Engineer: The target is the IMPACT family member yvyE from Wohlfahrtiimonas.

Target sequence: MTETYFEIAANVHSEFTEQKSKFLGFAHRVQSEEEIKAIIADLRAMHPNANHVCYAYRLGKHYELYRFSDDGEPGGTAGRPIFGQIEAFKVTNVLVAVVRYFGGIKLGTGGLVANYQKSARLTLDAAQVIEHKILQSLQFVYDYDVTSDIQQLLHVSKAVVEATDYAERCVCTVSLEPSQIDDFKHKLIQIKNTQLLSP

Starting minibinder: MKEEFNKASMESVKLLLRFHEESKKVKDEEKRERLEDKLDKVFDKYSYYLKKLENGEEVDEEEAEIAIKVAKYFNDLIRKAIEELKQ

Predicted complex (target, then binder):
Amino acid sequence: MTETYFEIAANVHSEFTEQKSKFLGFAHRVQSEEEIKAIIADLRAMHPNANHVCYAYRLGKHYELYRFSDDGEPGGTAGRPIFGQIEAFKVTNVLVAVVRYFGGIKLGTGGLVANYQKSARLTLDAAQVIEHKILQSLQFVYDYDVTSDIQQLLHVSKAVVEATDYAERCVCTVSLEPSQIDDFKHKLIQIKNTQLLSP
Amino acid sequence: MKEEFNKASMESVKLLLRFHEESKKVKDEEKRERLEDKLDKVFDKYSYYLKKLENGEEVDEEEAEIAIKVAKYFNDLIRKAIEELKQ
């Protein structure tokens, strides 16, 4: 089974007003917490009169790192509803931020949760979600006299060659779909004087 | 543990969304406001633990157990408030 992950194709935004409060939603492609910190700082600079810049993000091909912030809203009313939409859209490597201007009418706890969720949903609805395959790397060494055999194996396996270092021996790094790994390894060991280096 | 608290707190989000949707169906504004106030009063204690976790603050095992109990209690209150809205 090939593992996959989903990302948004491009940065998107949305806007709506609810009971005089204005909600501006932003979804950004991101690769690191450093990048996220910079984007949040820019949003605060562009919206100096906004009462709150709330957000959630998730990073990693395996969905492994996430954070959320209520930015002075009552705890749990903004960041978690936003993250709930990141989860619903099944996306990673994404920051969703919501800028709120208070309009003078209290929304209540339920209303805050509903409107932060709505802002995140509308923003992510505007995005095109794209699927990526998770590939696994293999590294192996072989002698020059089997180069033809190695090249044929790479071709039939449709392996993506990342690098080949030509020295006393050839060290090749390839990427494959996880489902192809065992077959590739089996075929590789049939070629004389080959050795897996990692994993 | 943190996983149990995260499950309880995400359940709170779902319940509050449901409460919001049901409250729109109720024409009695005084009933709606009374139930909202009831939930808001308890929410402050729950919010305390959510804020600690969002800020990355360390939470020992004893405090984590309290946070889970508070989250579950809040979830029960939301469920009761939803049932009252339907009456």

Analyst: Every structure and outcome here is predicted by computer, with no binding measured.

Engineer: The first mutant changes binder Ser9 to Gln, Ser47 to His and Glu54 to Val. The serines hydrogen-bond to target Arg80 and the Gly75 backbone, respectively, while Glu54 rests on target Phe68. Is this likely to harm binding?

Analyst: Yes, likely harmful. No reliable bound arrangement emerges, and no single replacement can be blamed. The starting design remains the parent sequence.

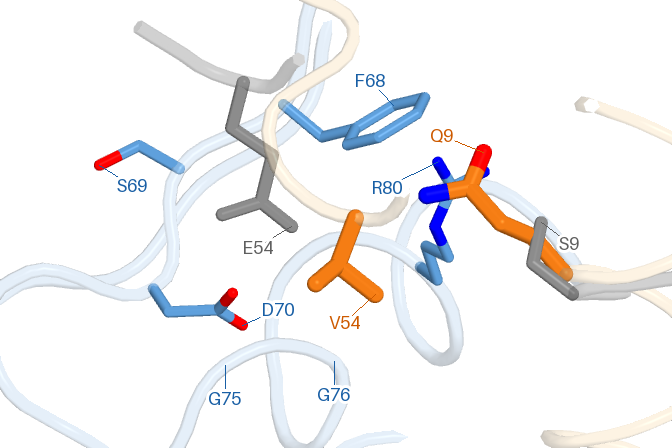
Glu54 to Val and Ser9 to Gln, overlaid on the parent's pose near target Phe68 and Arg80, with old side chains gray, new ones orange and target residues blue. The close-ups each come from a single predicted structure, whose polar contacts are dashed; the discussion ignores those that don't recur across predictions.

Engineer: What is the net effect of Ser9 to Gln alone, at that hydrogen bond to target Arg80?

Analyst: No net effect is predicted, so it is not kept. Gln9 loses the bond but still lies against Arg80, suggesting the bond is dispensable.

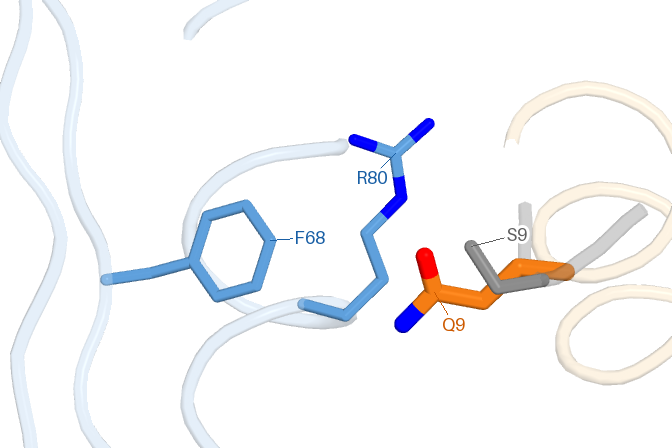
Ser9 to Gln beside target Phe68 and Arg80.

Engineer: Binder Leu17 touches target Val113, Ala114 and Gln117. How does Leu17 to Arg look?

Analyst: Poor; predicted binding deteriorates, with no dependable placement of the binder. A long, charged side chain probably suits this largely nonpolar helix surface badly.

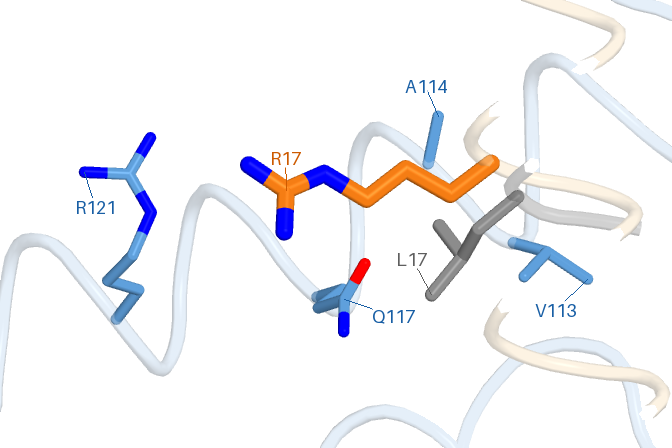
Leu17 to Arg near target Val113, Ala114, Gln117 and Arg121.

Engineer: Binder Glu54 sits on target Phe68, near the like-charged Asp70. Is binding preserved, improved or reduced following Glu54 to Arg?

Analyst: Reduced, in the prediction, and the docking becomes uncertain. Reversing the charge might seem to suit Asp70, but target Arg80 is also nearby and may repel it.

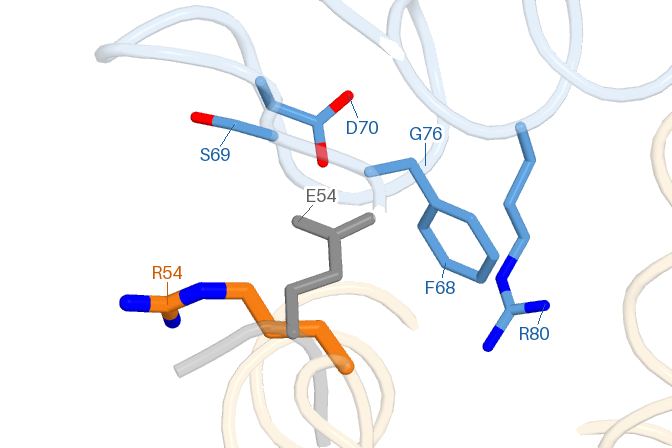
Glu54 to Arg, overlaid on the parent's pose near target Phe68, Asp70 and Arg80.

Engineer: Take Asn6 to Asp, Val13 to Ile and Phe43 to Ser. On the target, Asn6 hydrogen-bonds to Tyr66, Val13 touches Arg80 and Pro81, and Phe43 covers Pro74 through Thr77, plus Thr109. Is this mutant predicted to bind better?

Analyst: No, predicted comparable, so the parent sequence stands. Asp6 forms a salt bridge with Arg80 and Ile13 also reaches target Val113, but Ser43 only grazes Pro74 and Thr109. Gains and losses may cancel.

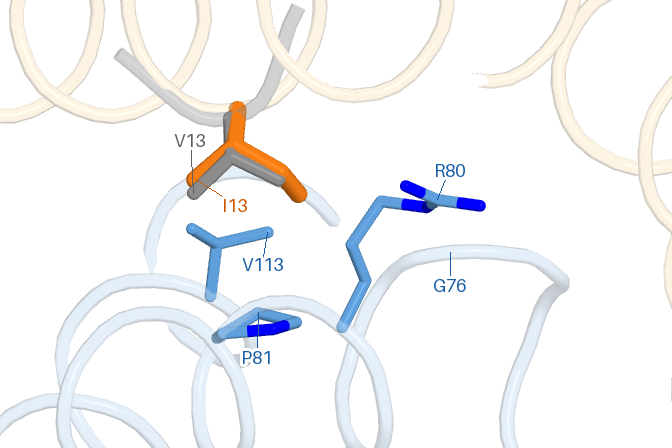
Val13 to Ile near target Arg80, Pro81 and Val113.

Engineer: Binder Leu50 lies against target Gly75 and Arg80. Is Leu50 to His likely to be harmful?

Analyst: No, likely highly beneficial, and this becomes the parent sequence. His50 nestles against target Phe68, Gly75, Gly76 and Arg80, hydrogen-bonding to Arg80 and the Gly76 backbone. Glycines leave backbone accessible, and polar bonds that leucine's side chain cannot make apparently outweigh those lost at binder Ser9 and Asp40.

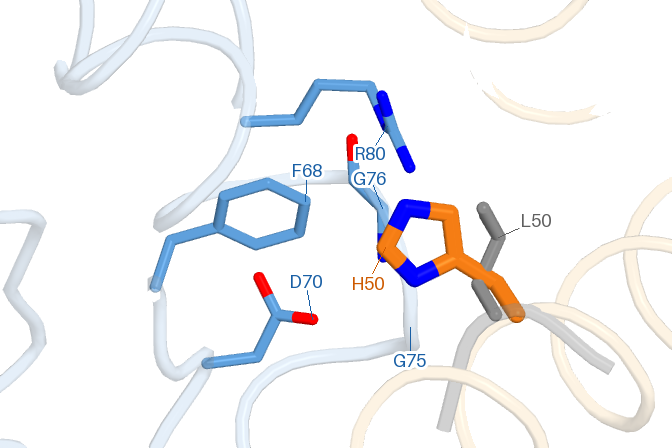
Leu50 to His among target Phe68, Gly75, Gly76 and Arg80.

Engineer: With binder His50 bonded to target Gly76 and Arg80, what is the net effect of His50 to Asp?

Analyst: No net predicted effect, so histidine stays. Asp50 keeps the backbone bond and forms a salt bridge with Arg80, but loses Phe68 and sits near target Asp70's negative charge. Polar bonding seems to matter more here than the ring.

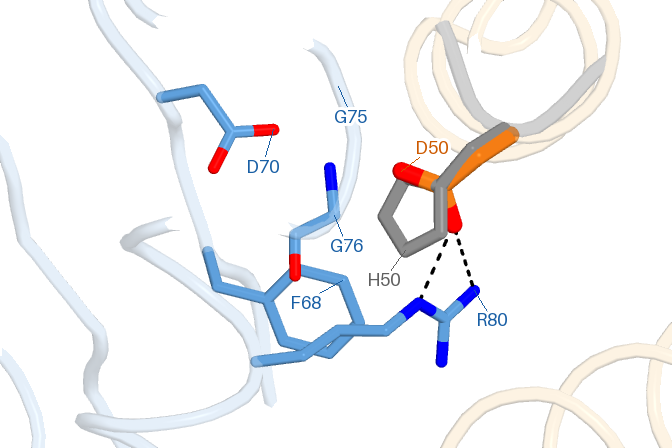
His50 to Asp near target Asp70, Gly76 and Arg80.

Engineer: Binder Phe43 now touches target Pro74, Thr77 and Thr109. How does Phe43 to His look?

Analyst: Promising: predicted binding improves, and it is carried forward. His43 stays against Pro74 and Thr109 and hydrogen-bonds to the target Gly75 backbone. Binder Asp40 regains its bond to Thr109, though His50 loses its bond to Gly76. A polar ring probably suits this loop by combining packing with bonding.

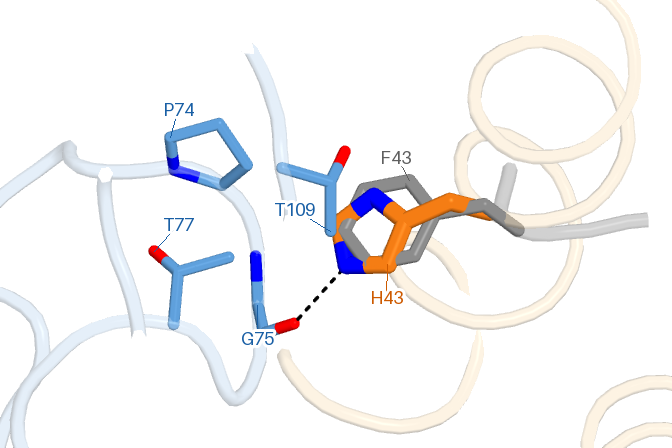
Phe43 to His beside target Pro74, Gly75, Thr77 and Thr109.

Engineer: Consider Asn6 to Asp, Val13 to Lys and His20 to Val. On the target, Asn6 now hydrogen-bonds to Arg80, Val13 touches Arg80 and Pro81, and His20 covers Gly110, Gly111 and Ala114. Is binding preserved, improved or reduced?

Analyst: Sharply reduced, by prediction. Asp6 makes its salt bridge, but Lys13 retains only Pro81, Val20 only Gly110, and binder His50 loses Arg80. Positive charge beside Arg80 and thinner packing at position 20 are both plausible causes.

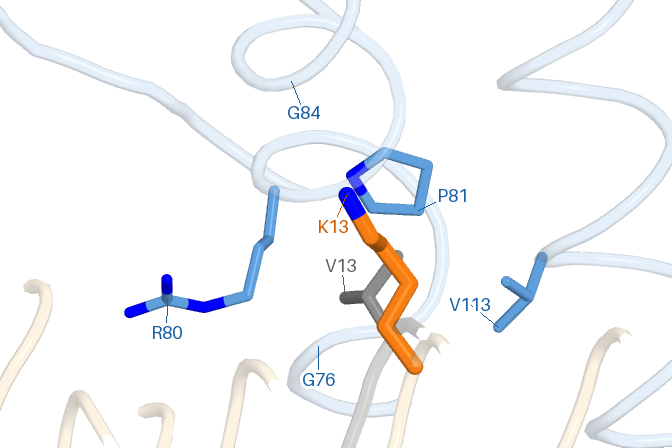
Val13 to Lys near target Arg80, Pro81 and Val113.

Engineer: Binder Lys51 leans on target Pro74 and Gly75. Is the Lys51 to Asn mutant predicted to bind better?

Analyst: No, predicted comparable, and it is not adopted. Asn51 just brushes target Asp70 and Gly75, while binder Asp40 gains a bond to the Thr109 backbone. The lysine's contacts appear to contribute little.

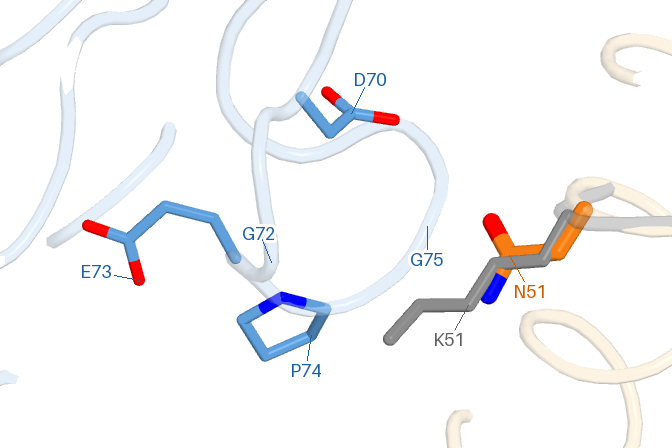
Lys51 to Asn near target Asp70, Pro74 and Gly75.

Engineer: Binder Val70, in the third helix, has no stable contact with the target. Is Val70 to Ile likely to be harmful?

Analyst: Yes, likely harmful. Ile70 also stays off the target, yet binder Lys51 loses its loop contacts and Glu54 shifts from target Phe68 to Ser69. The extra bulk may nudge the binder's helices, though the contacts do not establish a cause.

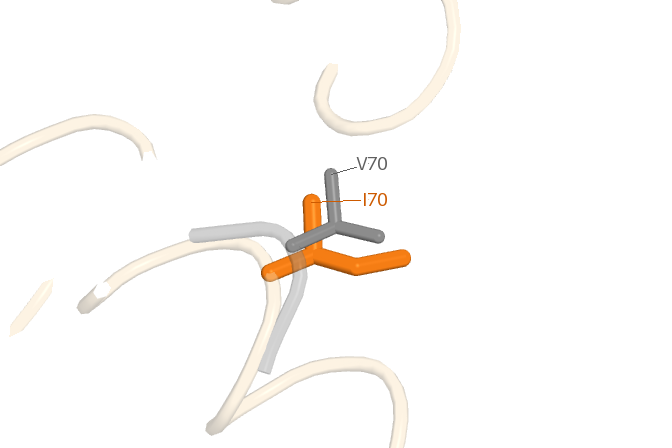
Val70 to Ile, with no target residue close enough to draw.

Engineer: What is the net effect of Asn6 to Asp, Leu17 to Val and Lys51 to Asn together? On the target, Asn6 bonds to Arg80, Leu17 touches Val113, Ala114 and Gln117, and Lys51 meets Pro74 and Gly75.

Analyst: A net gain in predicted binding, so all three join the parent sequence. Asp6 forms a salt bridge with Arg80, Val17 keeps Val113 and Ala114, and Asn51 makes only glancing contact. Binder Val13 now reaches Val113, while Asp40 pairs with target Lys106 and bonds to the Thr109 backbone. Asn51 alone was neutral, hinting at the other two, but neither is isolated.

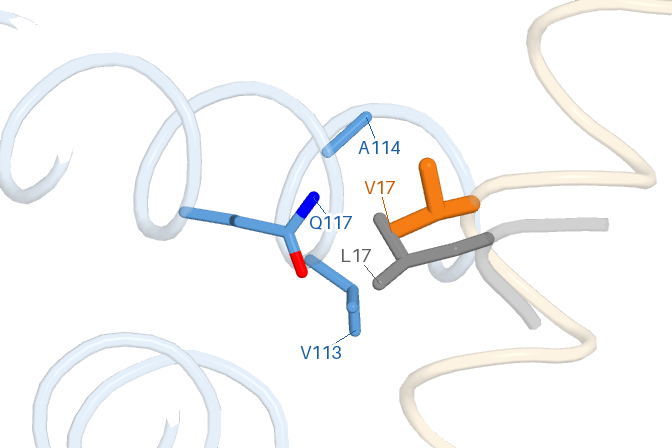
Leu17 to Val near target Val113, Ala114 and Gln117.

Engineer: Binder Val13 sits against target Arg80, Pro81 and Val113. How does Val13 to Gly look?

Analyst: Very poor; predicted binding falls steeply. Gly13 scarcely reaches Val113, and binder Leu16, His20 and Asp40 also lose contacts. Removing the side chain probably leaves a gap and may loosen the helix.

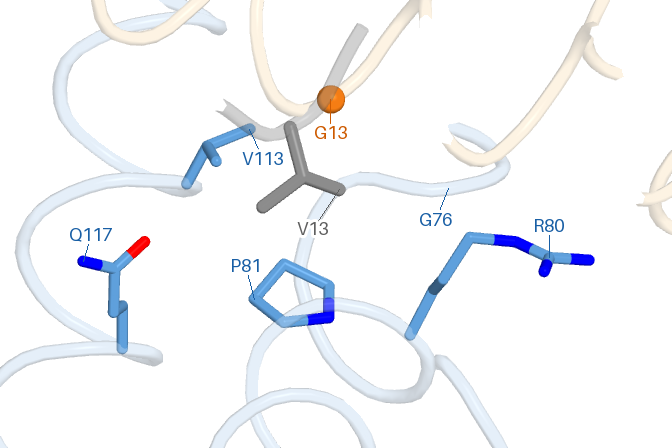
Val13 to Gly near target Arg80, Pro81 and Val113.

Engineer: At the same site, is binding preserved, improved or reduced following Val13 to Phe?

Analyst: Greatly reduced, as modelled. Phe13 touches target Pro81, Val113 and Gln117 but leaves Arg80, which also loses its contact with binder Met10 and its bond to His50. The ring seems too large for a space suited to a compact aliphatic group.

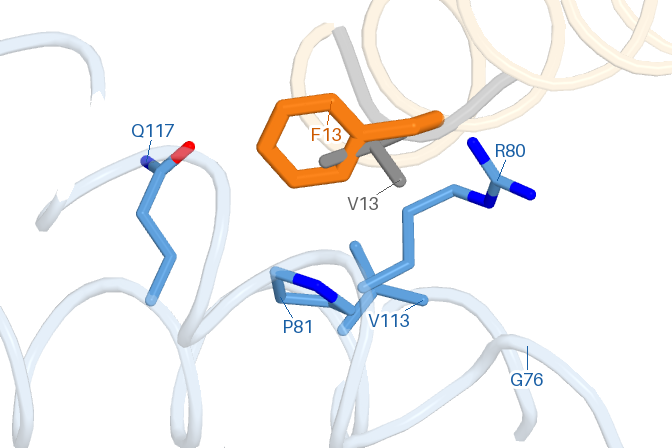
Val13 to Phe near target Arg80, Pro81, Val113 and Gln117.

Engineer: Take Val13 to Lys, Leu16 to Tyr and Glu54 to Lys. Val13 fills that space, Leu16 touches target Thr109, Gly110 and Val113, and Glu54 rests on Phe68 and now pairs with Arg80. Is this mutant predicted to bind better?

Analyst: No, predicted far worse, with no credible docking. Both lysines may repel Arg80, and tyrosine may crowd the target helix, but their effects cannot be separated.

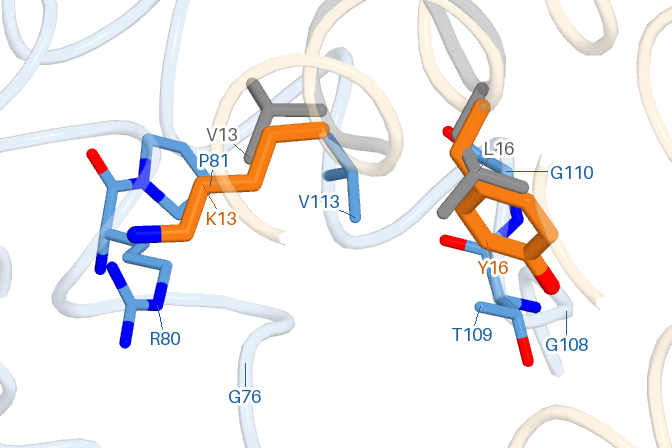
Val13 to Lys and Leu16 to Tyr, overlaid on the parent's pose near target Arg80, Pro81, Thr109 and Val113.

Engineer: Which design comes out best overall?

Analyst: The one carrying Asn6 to Asp, Leu17 to Val, Phe43 to His, Leu50 to His and Lys51 to Asn. Its predicted binding is far better than the start's, with a confidently modelled interface.

Its sequence: MKEEFDKASMESVKLLVRFHEESKKVKDEEKRERLEDKLDKVHDKYSYYHNKLENGEEVDEEEAEIAIKVAKYFNDLIRKAIEELKQ

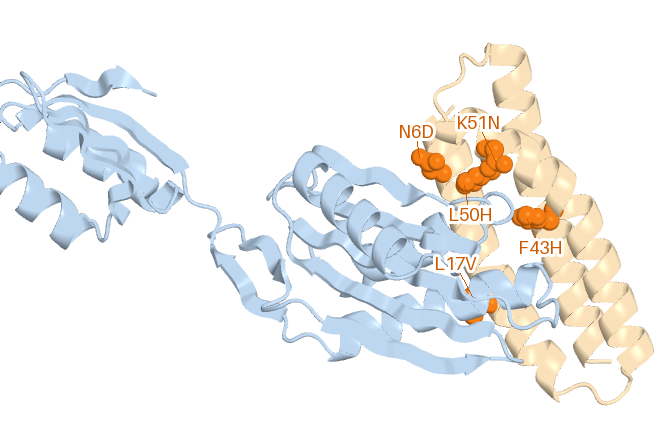
The final complex, with the target pale blue, the binder pale orange and side chains that differ from the start as orange spheres.

Engineer: What does this target want from a binder?

Analyst: The predictions favor acidic or hydrogen-bonding partners around target Arg80, supplied by binder Asp6, Glu54 and His50, with Asp comparable at position 50. For the target's Pro74 to Thr77 loop, they favor side chains that bond to backbone, as binder His43, Ser47 and His50 do.

Against target Pro81 and the helix bearing Val113 and Ala114, they favor modest nonpolar residues, here binder Val13, Leu16 and Val17. Alongside, binder His20 covers target Gly110 and Gly111, and Asp40 engages target Lys106 and Thr109. Binder positions 9 and 51 look more tolerant.

They disfavor glycine or phenylalanine at binder position 13, arginine at 17 or 54, and probably lysine near target Arg80. Even slight extra bulk away from the interface, as at binder position 70, can cost predicted binding.